# Side-chain changes in a minibinder against a DUF4166 protein

The target was a DUF4166 domain-containing protein from Methylococcaceae.

Target sequence: MTVHDLPVFRRVLGEEHWARLAPAVRRHYDLSPASAEGLILQGVMEEIRHSPLIKPWLVIARWFKALVPYPGDNIPVEVRNATDPDKPDVLYWHRTFSFPDGRTTEFLSRMEPAGSGEVVEILRFGVGIRMRLAVRDGALVYTGLEHCWKVGPVMIGIPNWLLLGNAVIVESPVSDDEVRLDFEIVHPWLGRTFAYRGRFRT

Starting binder sequence: SDEEDFEELAEAMEDFFKELMKRAAKKGKKGKKAAKEFDKYYKKAMKKAKNLPELIFYFFLLQYILTKLLKYYLNN

Predicted complex (target, then binder):
């Protein structure tokens, strides 16, 4: 077994931290590069909230298939995680949100290792966010470090204040097969710009 | 359409920077100076932008300018 046979997040976290994840949380990330079928999670975004001040980014974000552009309550969501055996460092994410009026929106990204304990989540056109991973009481915590623009092998930093701010994501166990997701972005000028809260079966 | 997206972004930018200038002014005399100088750059940029890509560029450039003006006036 080579290191490329292990799930991306297991490799980034290391065995000690990976073992400390609650089983419900770990199962979400337990997808090896050799897994052809991927993983599908069904859930609900109980609450999606935007600051009224972030409208310019919401208009722009429609082009990047990033950030859920509409607020709402109890929005059904499907998360598809997939791998490619030819690209063992990449974990693909495809989130689909189904709003009550029949609209659907997508959040498409990929995650790659970005150094010890870090991942980068990359969107359309190479714009992304580098994040530190930590394990706390069985939960997986992402702490946004900086935004970036990946152009081939080159990574150019973008200050967080030019975008929505500093992100924190917490994925906590609720039961043996359910997780809770809490996501918040705080801007030094604007305060809390974006937040959502959801639950998913794993 | 591009014209509708341009107008939507322009309106959103106007609300956004108006609020930022208001918050800058609340920081006192130095913040008011920064906001007043920023407004000159804002008006010039909005007059120059003719299409959606240019307007997006100015959105980020104006954020950078405001941040630098505030740093300059509040720290000096």
């Amino acid at each position: 077994m080579t290191v490329h046979d292990l799930p991306v997040f297991r490799r980034v976290l290391g065995e000690e931290h990976w073992a400390r994840l609650a089983p419900a949380v770990r199962r979400h990330y337990d997808l090896s590069p050799a897994s052809a079928e991927g993983l599908i999670l069904q859930g609900v975004m109980e609450e999606i909230r935007h600051s009224p001040l972030i409208k310019p980014w919401l208009v722009i974000a429609r082009w990047f298939k990033a950030l859920v552009p509409y607020p709402g309550d109890n929005i059904p969501v499907e998360v598809r995680n997939a791998t490619d055996p030819d690209k063992p460092d990449v974990l693909y994410w495809h989130r689909t949100f189904s709003f009550p009026d029949g609209r659907t929106t997508e959040f498409l990204s990929r995650m790659e290792p970005a150094g010890s304990g870090e991942v980068v989540e990359i969107l359309r056109f190479g714009v992304g966010i580098r994040m530190r991973l930590a394990v706390r009481d069985g939960a997986l915590v992402y702490t946004g470090l900086e935004h970036c623009w990946k152009v081939g092998p080159v990574m150019i930093g973008i200050p967080n204040w030019l975008l929505l701010g500093n992100a924190v994501i917490v994925e906590s166990p609720v039961s043996d097969d359910e997780v809770r997701l809490d996501f918040e972005i705080v801007h030094p000028w604007l305060g809390r710009t974006f937040a959502y809260r959801g639950r998913f079966r794993t | 359409s591009d014209e509708e997206d341009f107008e939507e972004l322009a309106e959103a930018m106007e609300d956004f920077f108006k609020e930022l200038m208001k918050r800058a002014a609340k920081k006192g005399k130095k913040g008011k100076k920064a906001a007043k100088e920023f407004d000159k750059y804002y008006k010039k940029a909005m007059k120059k932008a003719k299409n959606l890509p240019e307007l997006i560029f100015y959105f980020f450039l104006l954020q950078y300018i405001l941040t630098k003006l505030l740093k300059y006036y509040l720290n000096n």

All structures and binding effects here were computed rather than measured, and may be mistaken.

Step 1. The change F59N replaced a phenylalanine in binder helix 3 that lay against target P56, W57 and I60. Model output showed greatly impaired binding, so the starting design remained the running best. The variant could not be placed on the target with confidence. A small polar amide was probably a poor substitute for a ring among three nonpolar side chains.

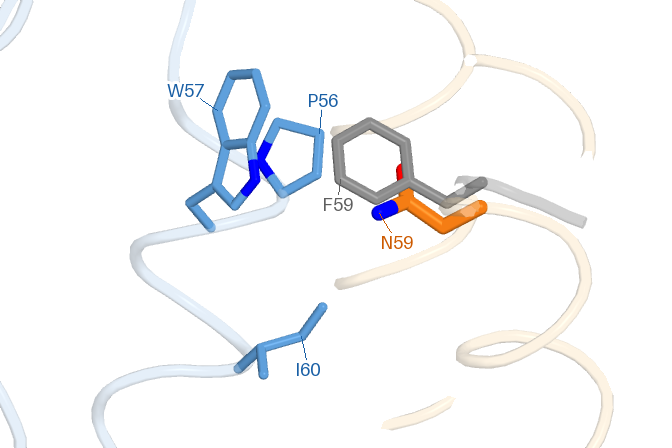
Binder change F59N beside target P56, W57 and I60, with the old side chain in gray, the new one in orange and target residues in blue. These views use one predicted model apiece and draw its polar contacts as dashes; a bond that most other predictions lack is treated as absent in the text.

Step 2. F16L altered a helix 1 residue that touched target P56, W57 and L190. With it applied, predicted binding was enhanced, and the variant became the running best. Leucine kept all three partners, and binder M13 gained contact with target P56. The smaller side chain may have let the helix settle more closely.

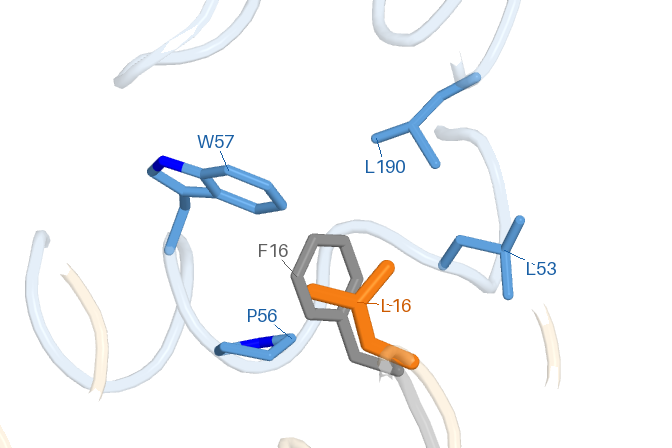
Binder change F16L with target L53, P56, W57 and L190.

Step 3. L9I in helix 1 was paired with L52F in helix 3. Binder L9 had touched target P56 and I60, and binder L52 had met target W63. The variant's predicted affinity decreased, and neither change was kept. Both new residues retained those partners and the phenylalanine also reached target V59, but binder I56 lost target W63. Either altered shape could have disturbed the fit.

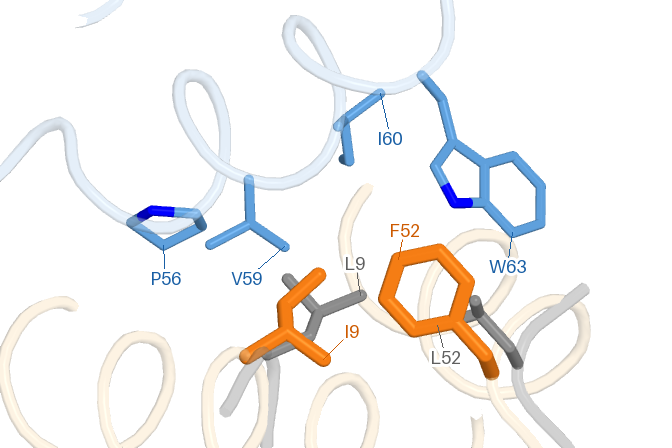
Binder changes L9I and L52F with target P56, V59, I60 and W63.

Step 4. D5W replaced a helix 1 aspartate that formed a salt bridge with target R62, while I56Y replaced a helix 3 isoleucine resting on target I60 and W63. Model output indicated impaired binding, and the pair was dropped. Tryptophan lay against target V59, R62 and W63, and tyrosine kept the isoleucine's partners. The lost charge pairing or the bulk of either ring may have been responsible.

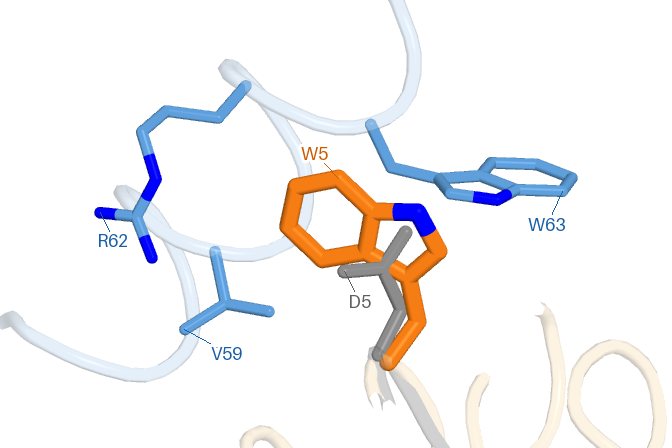
Binder change D5W with target V59, R62 and W63.

Step 5. D5E lengthened the acid paired with target R62, and L66F enlarged a helix 3 residue that had no lasting contact with the target. With both applied, computed binding was enhanced, giving a new running best. Glutamate kept the salt bridge and phenylalanine reached target W189. Binder D2 gained a hydrogen bond to target W63, while binder F60 lost target L163. The new aromatic contact plausibly helped, although neither change was tested alone.

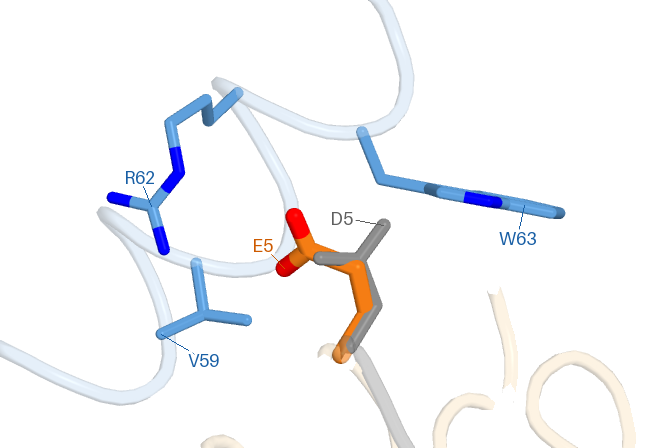
Binder change D5E with target V59, R62 and W63.

Step 6. D15I replaced a helix 1 aspartate that only grazed target L53. The variant's predicted affinity was roughly maintained, and the running best stood. Isoleucine made equally slight contact, suggesting that the position was too peripheral for a nonpolar group to bury much surface.

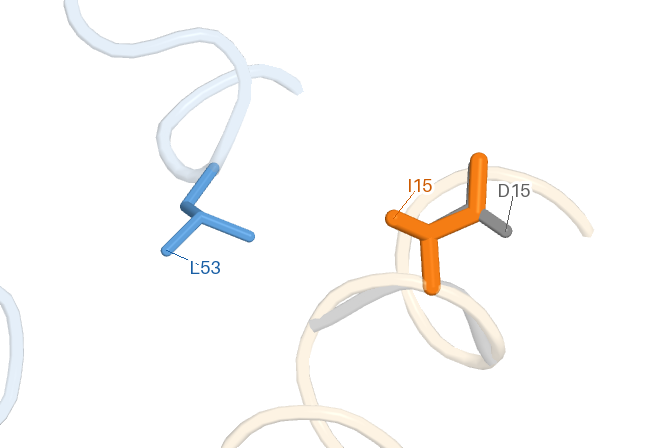
Binder change D15I with target L53.

Step 7. F59W enlarged the binder ring that sat against target P56, W57 and I60. Modelled binding was severely impaired, and phenylalanine stayed. Tryptophan touched the same residues, and binder L16 and F60 gained target L53 and L163, respectively. However, binder D2 lost its hydrogen bond to target W63, and binder E8 lost its contact and salt bridge with target K55. The larger ring probably fitted only at a cost to the surrounding interface.

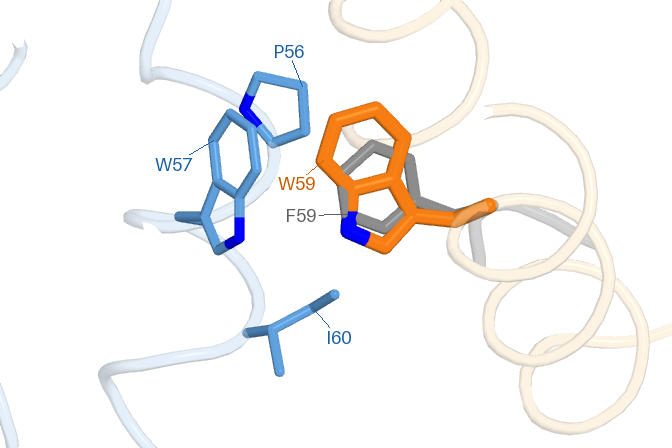
Binder change F59W with target P56, W57 and I60.

Step 8. F60H and F66W altered two helix 3 rings, the first touching target I60 and L162 and the second target W189. With these applied, expected binding was reduced, and both were set aside. Histidine kept only target L162, while tryptophan stayed on W189. Binder Q63 gained target W161 and W189, binder Y64 gained target W161, and binder T67 lost target W189. The more polar histidine may have suited its aliphatic neighbours poorly, though the tryptophan could also have contributed.

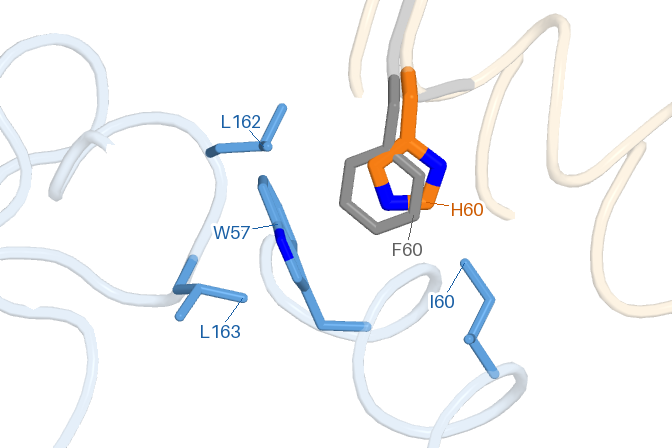
Binder change F60H with target W57, I60, L162 and L163.

Step 9. E8K and R23G were made in helix 1. The glutamate had touched target K55 and V59 and formed salt bridges with K55 and R62; the arginine had hydrogen-bonded to the backbone of target W189. Predicted affinity decreased sharply, and the running best was unchanged. Lysine kept only target V59, and glycine made no stable contact. Binder F66 lost target W189, while binder F60 regained target L163. A positive charge beside two basic residues was a likely liability, and glycine may also have loosened the helix.

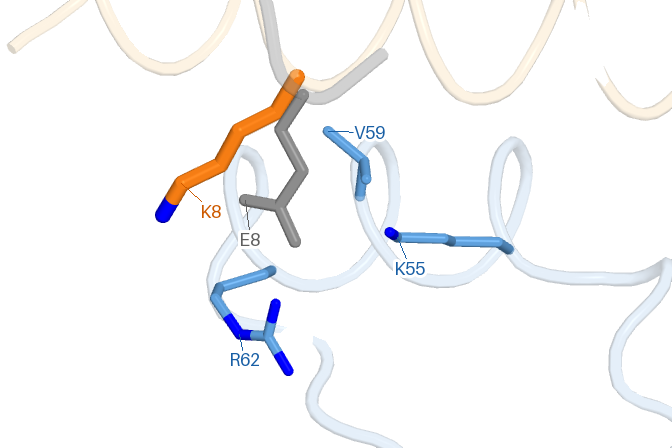
Binder change E8K with target K55, V59 and R62.

Step 10. Q63M and T67A came together in helix 3. The glutamine had touched target W57 and L162 and hydrogen-bonded to the latter's backbone, and the threonine had met target W161 and W189. Model output showed improved binding, and both changes entered the running best. Methionine gave up the hydrogen bond but kept both partners and added target W189, while alanine retained the threonine's contacts. Nonpolar side chains may have matched this tryptophan-rich patch better, though their separate effects were unresolved.

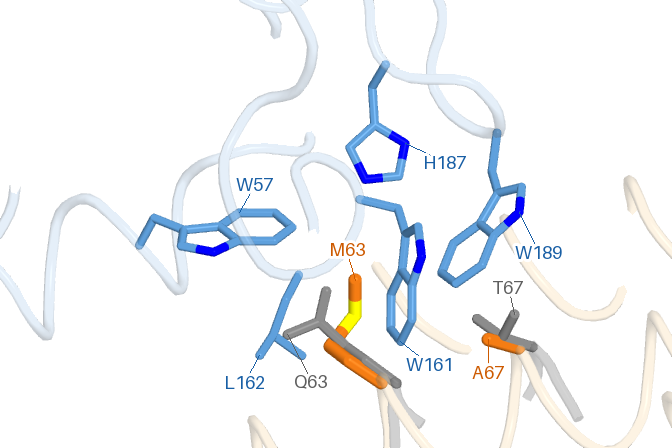
Binder changes Q63M and T67A with target W57, W161, L162, H187 and W189.

Step 11. L9S replaced a leucine then touching target P56, V59 and I60, and F60D replaced the ring on target I60 and L162. With the pair applied, predicted binding was greatly reduced, and it was discarded. Serine merely brushed target V59, as aspartate did I60 and L162. The binder shifted, and its E8 lost the salt bridges to target K55 and R62. Short polar groups probably could not anchor the helices on this hydrophobic surface.

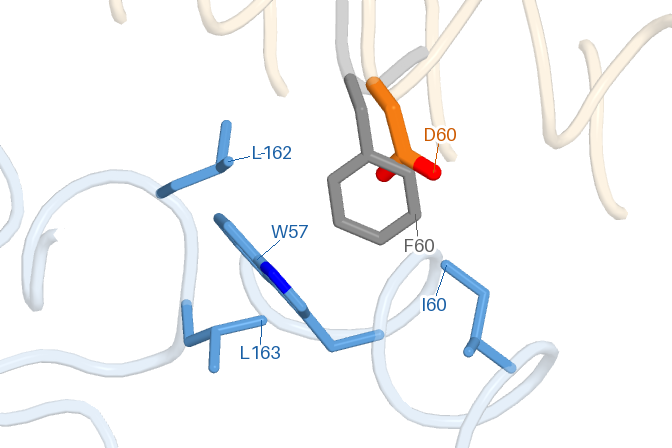
Binder change F60D with target W57, I60, L162 and L163.

Step 12. R23V removed the arginine that by then hydrogen-bonded to the backbones of target W189 and L190. The variant's computed affinity was about the same, and arginine was retained. Valine made only glancing contact with target W189, so those bonds appeared dispensable. This suggested that the loss in step 9 arose from the charge reversal or from glycine itself.

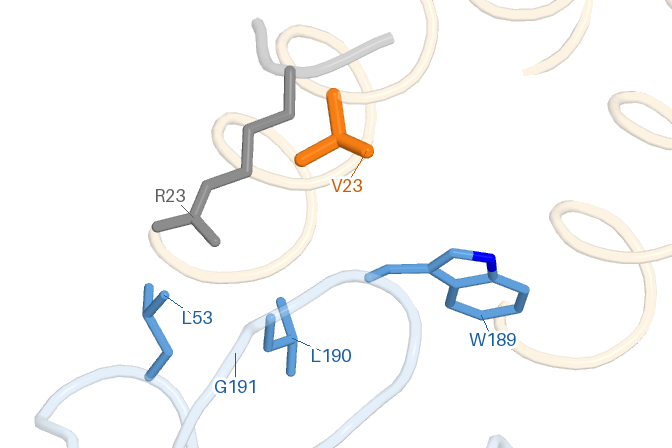
Binder change R23V with target L53, W189, L190 and G191.

Step 13. F66M exchanged the binder ring on target W189 for a flexible chain. Modelled binding was essentially unaltered, and the change was not adopted. Methionine still met target W189, now joined by binder L70. Nonpolar contact there apparently did not require an aromatic ring.

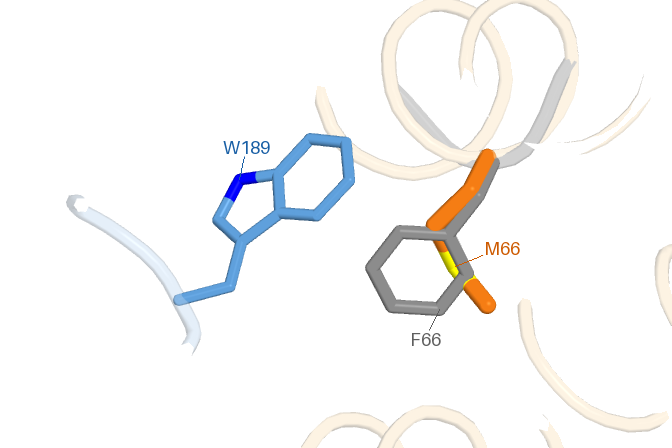
Binder change F66M with target W189.

Step 14. L20R replaced a helix 1 leucine lying on target W189 and L190, and I56V shortened the residue on target I60 and W63. With both applied, predicted binding was much reduced, and neither was carried forward. Both positions kept their partners, and arginine added a hydrogen bond to the backbone of target W189. Yet binder L16 lost target L190, and binder E8 lost its contact and salt bridge with target K55. Charge in a nonpolar patch, looser packing by valine, or both may have outweighed the new bond.

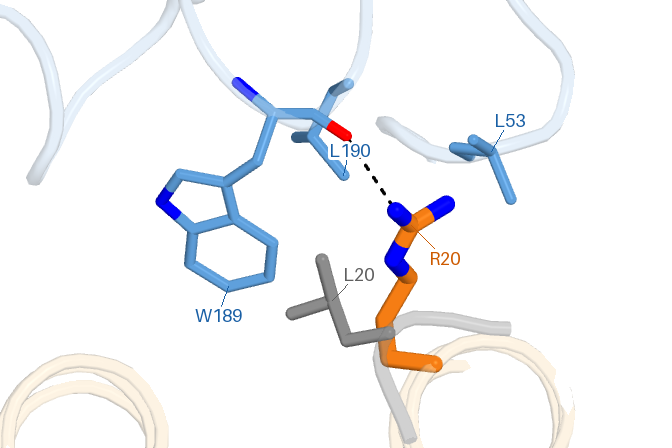
Binder change L20R with target L53, W189 and L190.

Step 15. Y64F removed the hydroxyl from a helix 3 tyrosine that skimmed target W161 and L162. The variant's expected affinity was approximately maintained, leaving the running best in place. Phenylalanine rested against target W161, but this firmer contact and the hydroxyl both seemed to matter little.

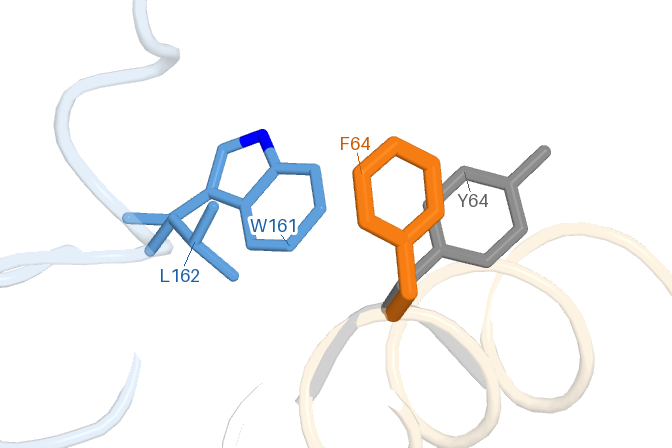
Binder change Y64F with target W161 and L162.

The best design overall came from step 10 and carried D5E, F16L, Q63M, L66F and T67A. It was predicted to bind far better than the start, with a confidently modelled interface.

Final binder sequence: SDEEEFEELAEAMEDLFKELMKRAAKKGKKGKKAAKEFDKYYKKAMKKAKNLPELIFYFFLLMYIFAKLLKYYLNN

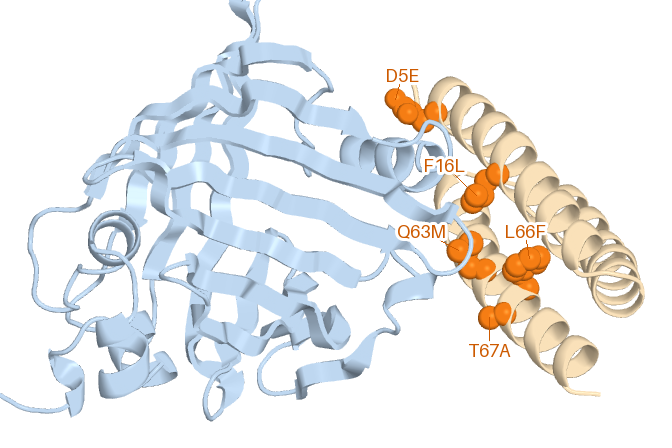
The final complex, with the target in pale blue, the binder in pale orange and side chains that differ from the start as orange spheres.

The predictions favored a closely fitted nonpolar face on binder helices 1 and 3. Binder L9, L16, L52, I56, F59 and F60 covered the target's helical patch of P56, W57, V59, I60 and W63. Phenylalanine was strongly preferred to asparagine or tryptophan at binder position 59, and leucine was preferred to phenylalanine at 16. Around target W161, L162, W189 and L190, the favored binder residues were L20, M63 together with A67, and phenylalanine or methionine at 66. Acids at binder positions 5 and 8 appeared to suit the target's basic K55 and R62, though only E8 held salt bridges in the final model. Binder positions 15, 23 and 64 tolerated the single changes tried. The paired changes argued, less directly, against polar or charged groups at binder positions 9, 20 and 60, a positive charge at 8, and bulky rings at 5, 52 and 56.